The starting design is a 90-residue minibinder that lays its first helix and the edge of its second strand against an arginine-rich surface of the target, a YlxR family protein from Actinomycetaceae. All structures and binding outcomes described here are computed predictions, and none has been measured in an assay.

Target sequence: MVRTCVGCSRRALRADLIRVVVSKDGVCTVDPTSAQPGRGAWIHPDPTCIETARKRRAFQRALSCEDDIDAHMWDQLGQVASSRAHSALVE

Starting binder sequence: QYYKTWERSGIKDEEDALDAMYSIINEVIALRNEDVHDVDLALVSEEGGILRWRAEIEYENSDLLAVVDVEYDENAGTVTAGLYYRRENQ

Backbone model:
């Protein structure tokens, strides 16, 4: 199953992407297991993709979430992305 | 054959085009009273200032897929889109 990264607009396997979901209250949160209910969008675990998404308001656009995404969401996204990068390098 | 089409003009750049595409996607979502699981918008091709995008909208409790074919014409400053539905498991 493939999805498109909202940062770089390139397709990838879902397993290689991080899901972000929006609640009915319009709050965007990271969904590390991809199991949370709600409207979702996907991003590469890559600092360049994350920074592009932040600058271009990709999640606000894709998920119709609140204009000001909490700094905690961005911090968590970066932490999950870093964790996945380390796991991939161990192979 | 599209169930519904859209046209947006006055599109100045890619940022405007993306805003228009997601506005159309949100209109598509509003056509049905069903919870959305994923929204996927991908660039499919680019030729001669014509950028073709495709949006796919998956619903939480259905195998229904809403597909939106989108064309962004840089020279004309237009976004046009067409909606159709299909089932994921045929």
């Amino acid at each position: 199953m493939v999805r498109t990264c909202v940062g770089c607009s390139r397709r990838a396997l879902r397993a290689d992407l991080i899901r972000v979901v929006v609640s009915k209250d319009g709050v965007c949160t990271v969904d590390p297991t991809s199991a949370q209910p709600g409207r979702g969008a996907w991003i590469h675990p890559d600092p360049t993709c994350i920074e592009t998404a932040r600058k271009r308001r990709a999640f606000q656009r894709a998920l119709s979430c609140e204009d000001d995404i909490d700094a905690h969401m961005w911090d968590q996204l970066g932490q999950v992305a870093s964790s996945r990068a380390h796991s991939a390098l161990v192979e | 054959q599209y169930y519904k089409t859209w046209e947006r003009s006055g599109i100045k750049d890619e940022e405007d085009a993306l805003d228009a595409m997601y506005s159309i996607i949100n209109e598509v979502i509003a056509l049905r009273n069903e919870d959305v699981h994923d929204v996927d918008l991908a660039l499919v091709s680019e030729e001669g200032g014509i950028l073709r995008w495709r949006a796919e909208i998956e619903y939480e409790n259905s195998d229904l897929l809403a597909v939106v074919d989108v064309e962004y014409d840089e020279n004309a400053g237009t976004v046009t889109a067409g909606l159709y539905y299909r089932r994921e498991n045929q």

On the binder's helix, E15, L18, D19 and Y22 gather around target R61, while N26 and I29, with V36 in the following loop, meet target R39. On the strand, binder H37 and V39 pair with the backbone of target G40. Binder D38 forms salt bridges with target R3 and R19, and binder D40 with target R11. Each step modifies the best design so far.

Step 1 changes E to D at position 15 and H to Y at position 37. The computed result is tighter binding, and both substitutions are carried forward. Binder Y37 keeps the histidine's backbone hydrogen bonds and loses its side-chain bond to target R19. Its larger ring instead rests against target R19 and W42, and it hydrogen-bonds to the backbone of target S34. The shorter D15 retains the salt bridge to target R61 but not to R56. The added packing is a plausible cause, although the two substitutions are not separated.

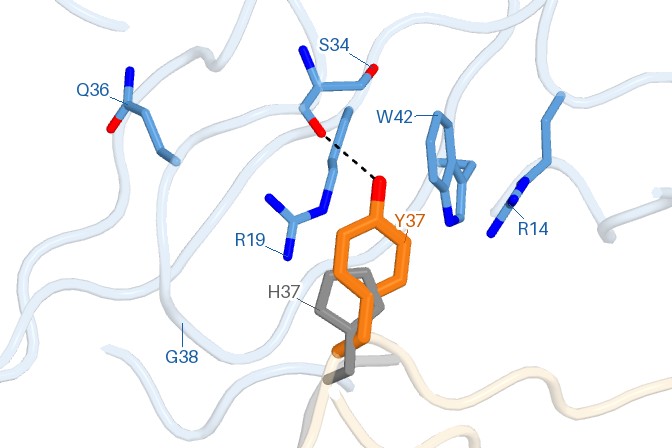
H to Y at position 37, with the old side chain in gray, the new one in orange, and target residues including R19, S34 and W42 in blue. Only one of the repeated predictions is pictured each time, with dashes for its possible hydrogen bonds; the text follows the consensus of the predictions, so the two can differ.

Step 2 changes I to V at position 25, in the helix. The variant is predicted to keep about the same affinity and is not adopted. Either side chain only grazes target R39, so one methyl group probably matters little here.

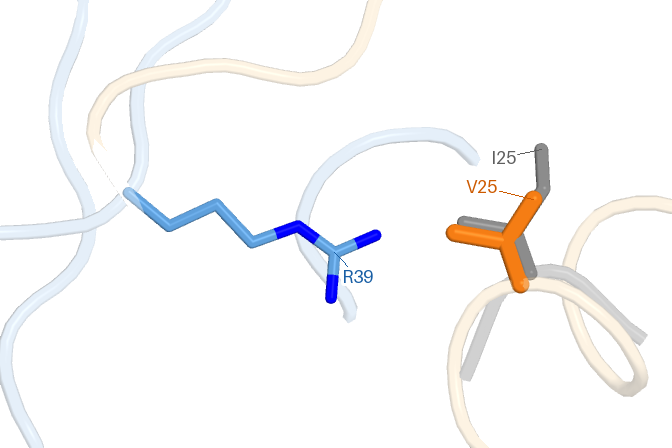
I to V at position 25, beside target R39.

Step 3 changes D to Q at position 15 and V to Y at position 36. Predicted affinity is far lower than for the best design so far. Previously, binder D15 paired with target R61 and binder V36 lay against target R39. The variant cannot be placed reliably on the target, so its contacts are unknown. Lost charge, added bulk in the loop or both could be responsible.

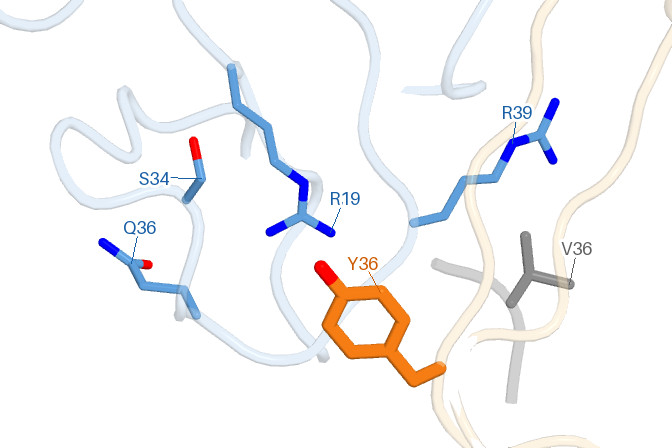
V to Y at position 36, laid onto the earlier design's pose, with target R19, S34, Q36 and R39.

Step 4 changes Y to E at position 22. This is expected to make a much looser binder. The helix tyrosine covered target R61 and A62, whereas glutamate hydrogen-bonds to target S64. Binder D15 also loses target R61, and binder I29 and V36 lose target R39. The ring appears to seat the helix in a way that one polar contact cannot.

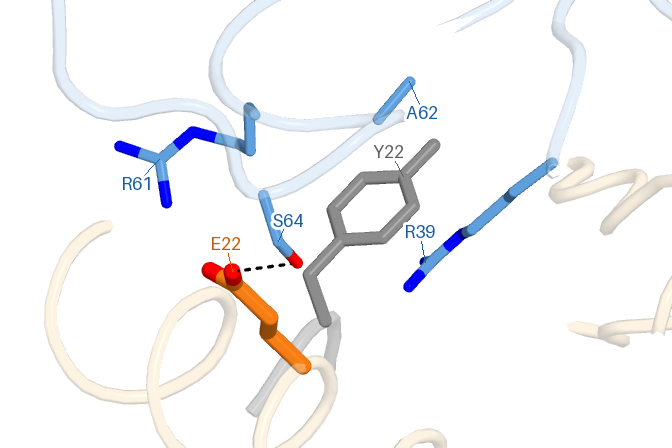
Y to E at position 22, with target R39, R61, A62 and S64.

Step 5 changes D to Q at position 15 and L to Q at position 18. Computationally, the variant binds less well than the best design so far. Binder Q15 hardly reaches target R61, where aspartate made a salt bridge, and Q18 replaces leucine's packing on that arginine with a hydrogen bond. Two neutral amides seem a poor exchange for a charge and a nonpolar surface, though their shares of the loss are unknown.

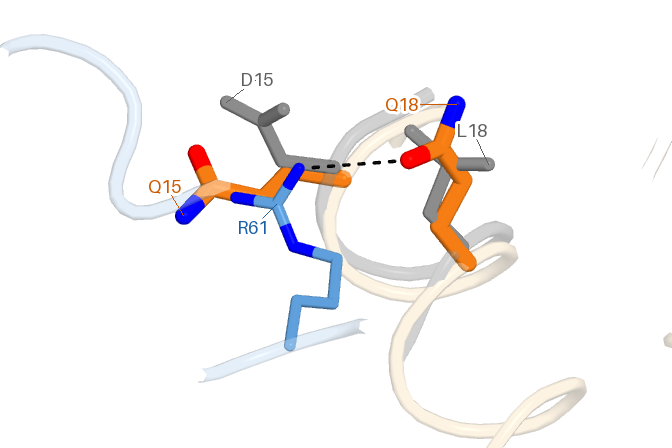
L to Q at position 18 and D to Q at position 15, with target R61.

Step 6 changes V to W at position 36 and Y to E at position 37. Much weaker binding is computed, and no dependable arrangement of the complex emerges. Tryptophan may crowd the site where valine met target R39, and glutamate has no ring to lay against target R19 and W42. Neither explanation can be checked against new contacts.

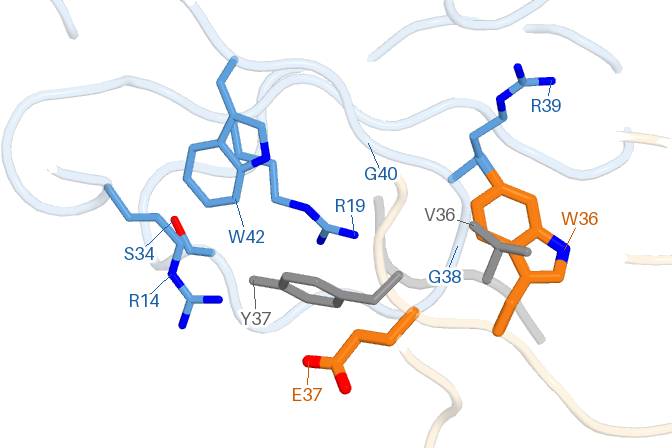
Y to E at position 37 and V to W at position 36, near target R19, S34, R39 and W42.

Step 7 changes I to D at position 25 and D to E at position 40. The variant loses much of its predicted affinity, and its position on the target is uncertain. Binder D40 touched target R3, hydrogen-bonded to T4 and paired with R11, a network that a longer acid may not fit. A charge replacing the nonpolar I25, which only brushed target R39, could also disturb the binder's helix.

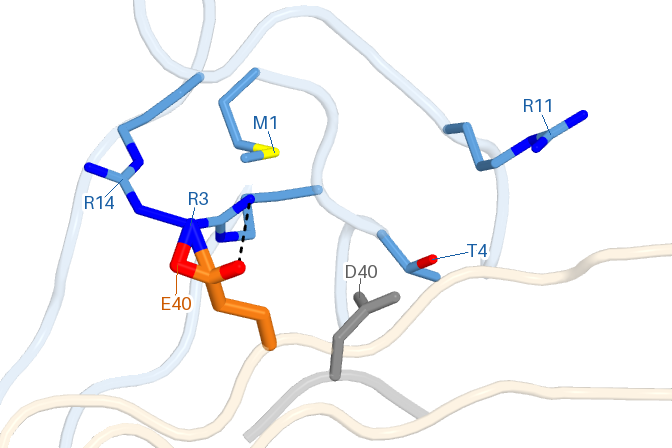
D to E at position 40, near target R3, T4 and R11.

Step 8 changes D to N at position 15 and Y to I at position 22. Modelled affinity is far lower, with no trustworthy placement of the binder. The pair removes both a charge and an aromatic ring that engaged target R61, which may explain the loss without singling out either substitution.

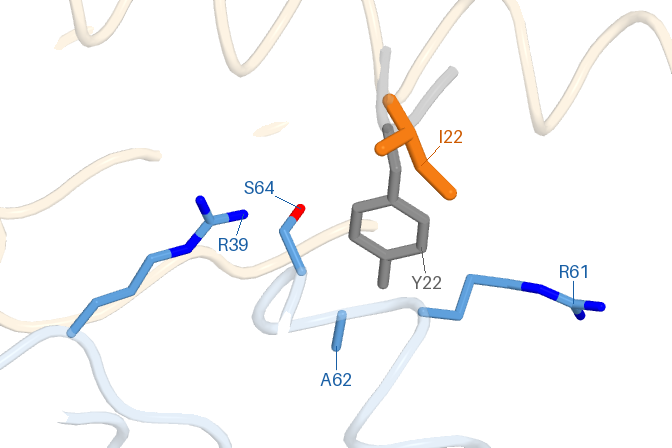
Y to I at position 22, with target R39, R61, A62 and S64.

Step 9 changes W to R at position 53, in the third strand. This is expected to make a tighter binder, and the substitution is carried forward. Neither residue holds a consistent contact with the target, so the contacts do not explain the gain.

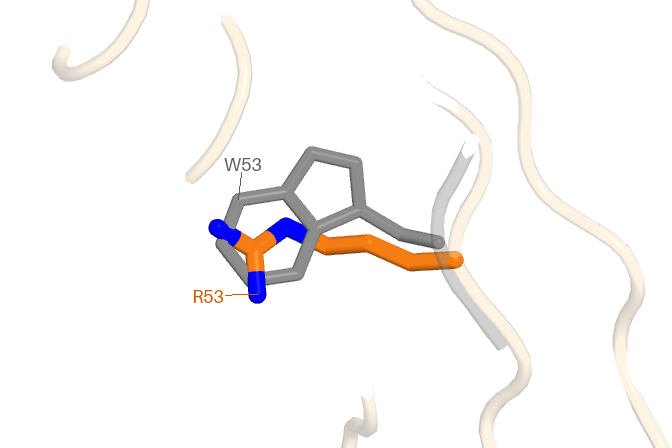
W to R at position 53, with no target residue near enough to draw.

Step 10 changes E to Q at position 56, in the same strand. In the computation, binding compares unfavorably with the best design so far. There, binder E56 forms a salt bridge with target R3, while the similarly sized glutamine finds no lasting partner. Binder Y37 also leaves target W42, and binder D38 switches from target R14 to R19. The negative charge seems to be what counts.

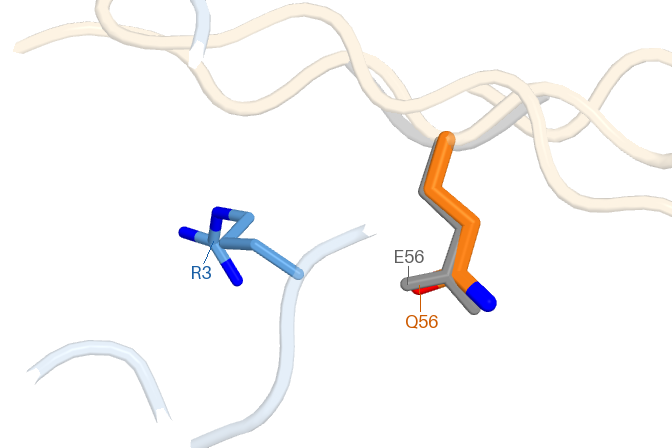
E to Q at position 56, with target R3.

Step 11 changes Y to T at position 37. The computed binding is much weaker. Threonine keeps only the hydrogen bond from its backbone to target R19, giving up the packing on target R19 and W42 and the bonds to target S34 and G40. Binder I29 and V36 also part from target R39, suggesting that the tyrosine steadies this whole region.

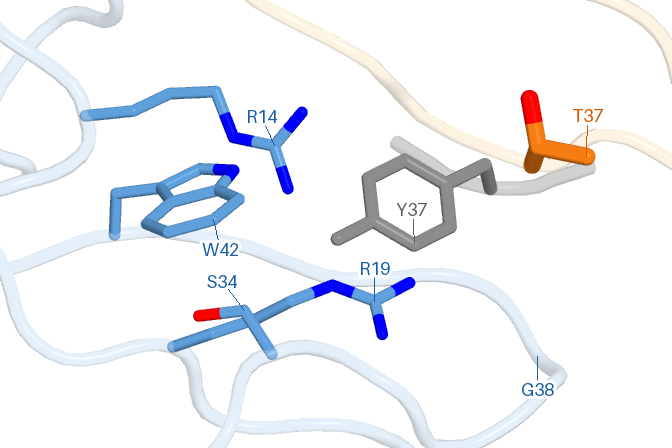
Y to T at position 37, near target R19, S34 and W42.

Step 12 changes D to N at position 40. The variant suffers a large predicted loss of affinity. Asparagine preserves the hydrogen bonds to target T4 and the contact with target R3, but cannot form the salt bridge to target R11. Several more distant contacts with target R39 and R61 also disappear. Since the shape hardly changes, the result points to a need for charge.

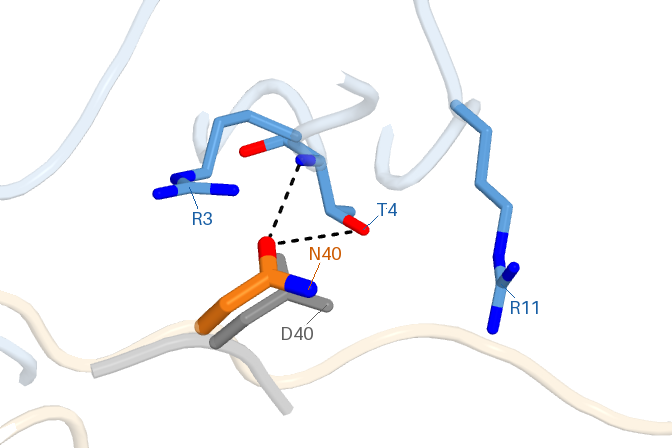
D to N at position 40, with target R3, T4 and R11.

Step 13 changes D to Q at position 15 and D to M at position 38. Affinity is predicted to fall far below that of the best design so far. In that design, binder D38 bridges target R3 and R14 and hydrogen-bonds to target W42, whereas methionine merely leans on R3. Binder Q15 reduces the salt bridge with target R61 to a hydrogen bond. Both lost charges may contribute.

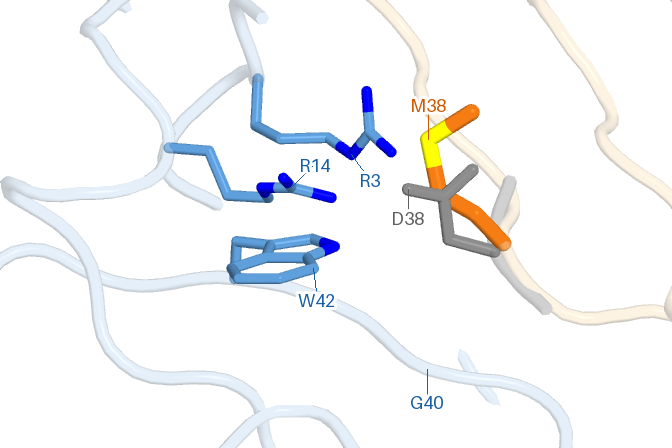
D to M at position 38, with target R3, R14, G40 and W42.

Step 14 changes Y to N at position 37. The expected result is a much looser binder. Asparagine retains the backbone bonds to target R19 and G40, but loses the packing on target R19 and W42 and the bond to S34. Taken with the threonine variant, this suggests that backbone pairing is insufficient without the tyrosine side chain.

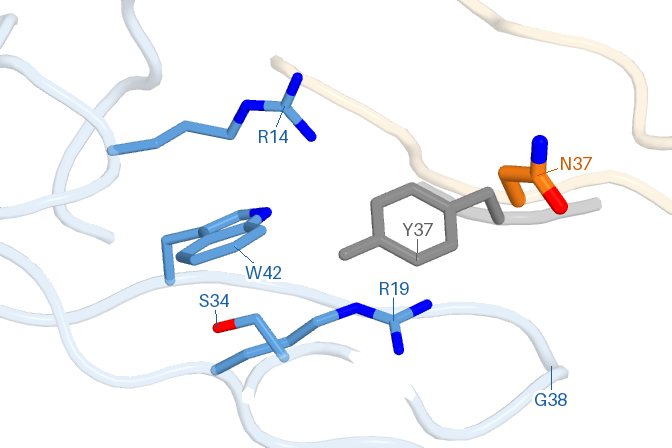
Y to N at position 37, near target R19, S34 and W42.

Step 15 changes D to W at position 38. Computationally, this variant binds far less well. Tryptophan lies against target R3 and W42 but makes none of aspartate's salt bridges or its hydrogen bond, and binder V39 loses its backbone pairing with target G40. A bulky neutral ring probably both leaves the arginines without this partner and displaces the strand.

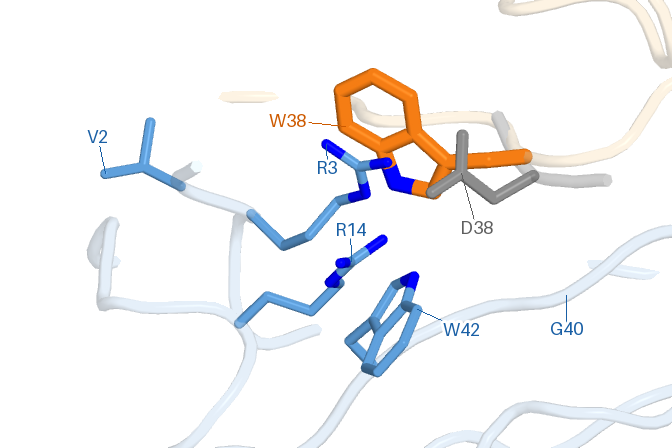
D to W at position 38, near target R3, R14, G40 and W42.

Step 16 changes W to F at position 6, in the first strand. Tighter binding is computed, and the substitution is carried forward. Neither ring touches the target persistently. An effect on the binder's own packing is possible, but the contacts offer no explanation.

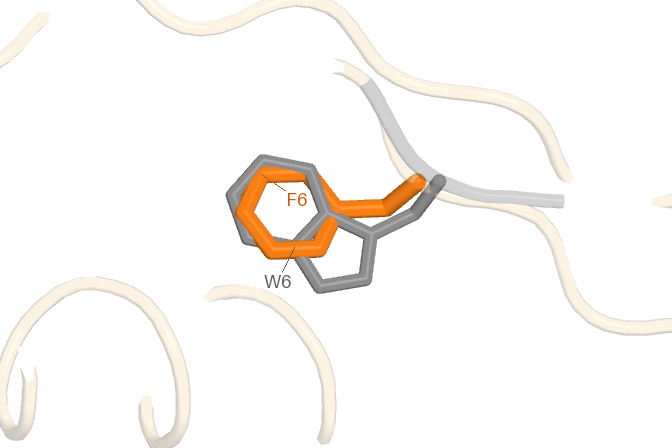
W to F at position 6, with no target residue near enough to draw.

Step 17 changes L to E at position 18 and V to A at position 70. The variant loses predicted affinity. Binder E18 still lies against target R61 and adds salt bridges to target R56 and R61, while binder Y37 loses target W42. Position 70, in the fourth strand, has no stable target contact before or after. Either substitution might weaken the binder's fold, so the loss cannot be assigned to one.

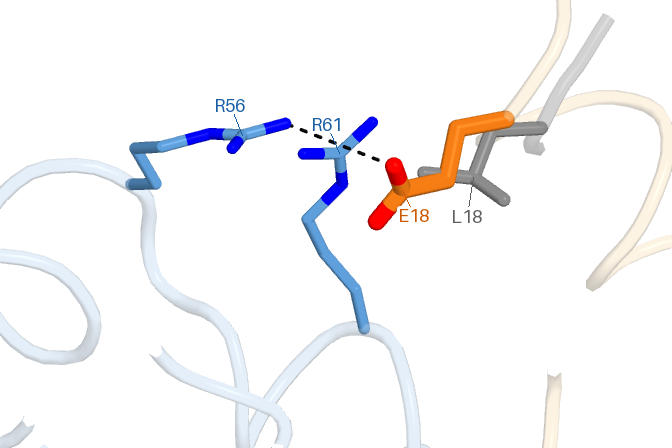
L to E at position 18, with target R56 and R61.

The best design overall comes from step 16 and carries F6, D15, Y37 and R53. Its interface is confidently modelled, and it is predicted to bind far better than the start.

Final binder sequence: QYYKTFERSGIKDEDDALDAMYSIINEVIALRNEDVYDVDLALVSEEGGILRRRAEIEYENSDLLAVVDVEYDENAGTVTAGLYYRRENQ

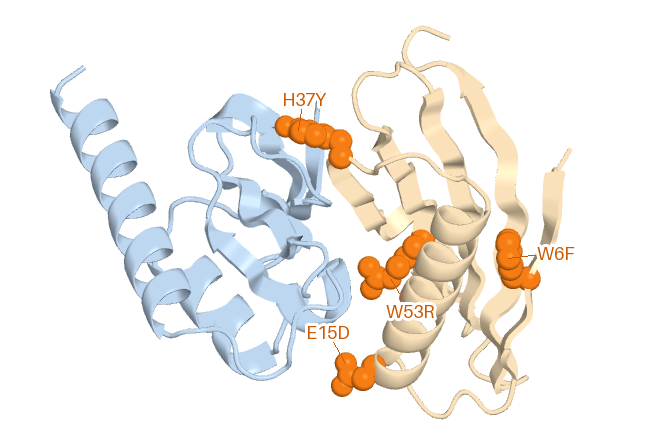
The final complex, with the target in pale blue, the binder in pale orange and side chains that differ from the start as orange spheres.

The predictions favor a binder that pairs a strand with target G40 and presents acids to the surrounding arginines: aspartate at position 38 for target R3 and R14, aspartate at 40 for target T4 and R11, and glutamate at 56 for target R3. They also favor two tyrosines, at 37 against target R19 and W42 and at 22 against target R61 and A62. Leucine at 18 and compact valine at 36 supply further packing, though both are varied only alongside other positions. Away from the interface, binder F6 and R53 are preferred for reasons the contacts do not reveal. The predictions argue against neutralizing the strand acids, putting bulk at position 38 or exchanging either tyrosine for a smaller polar residue, and extra salt bridges do not by themselves guarantee better predicted binding.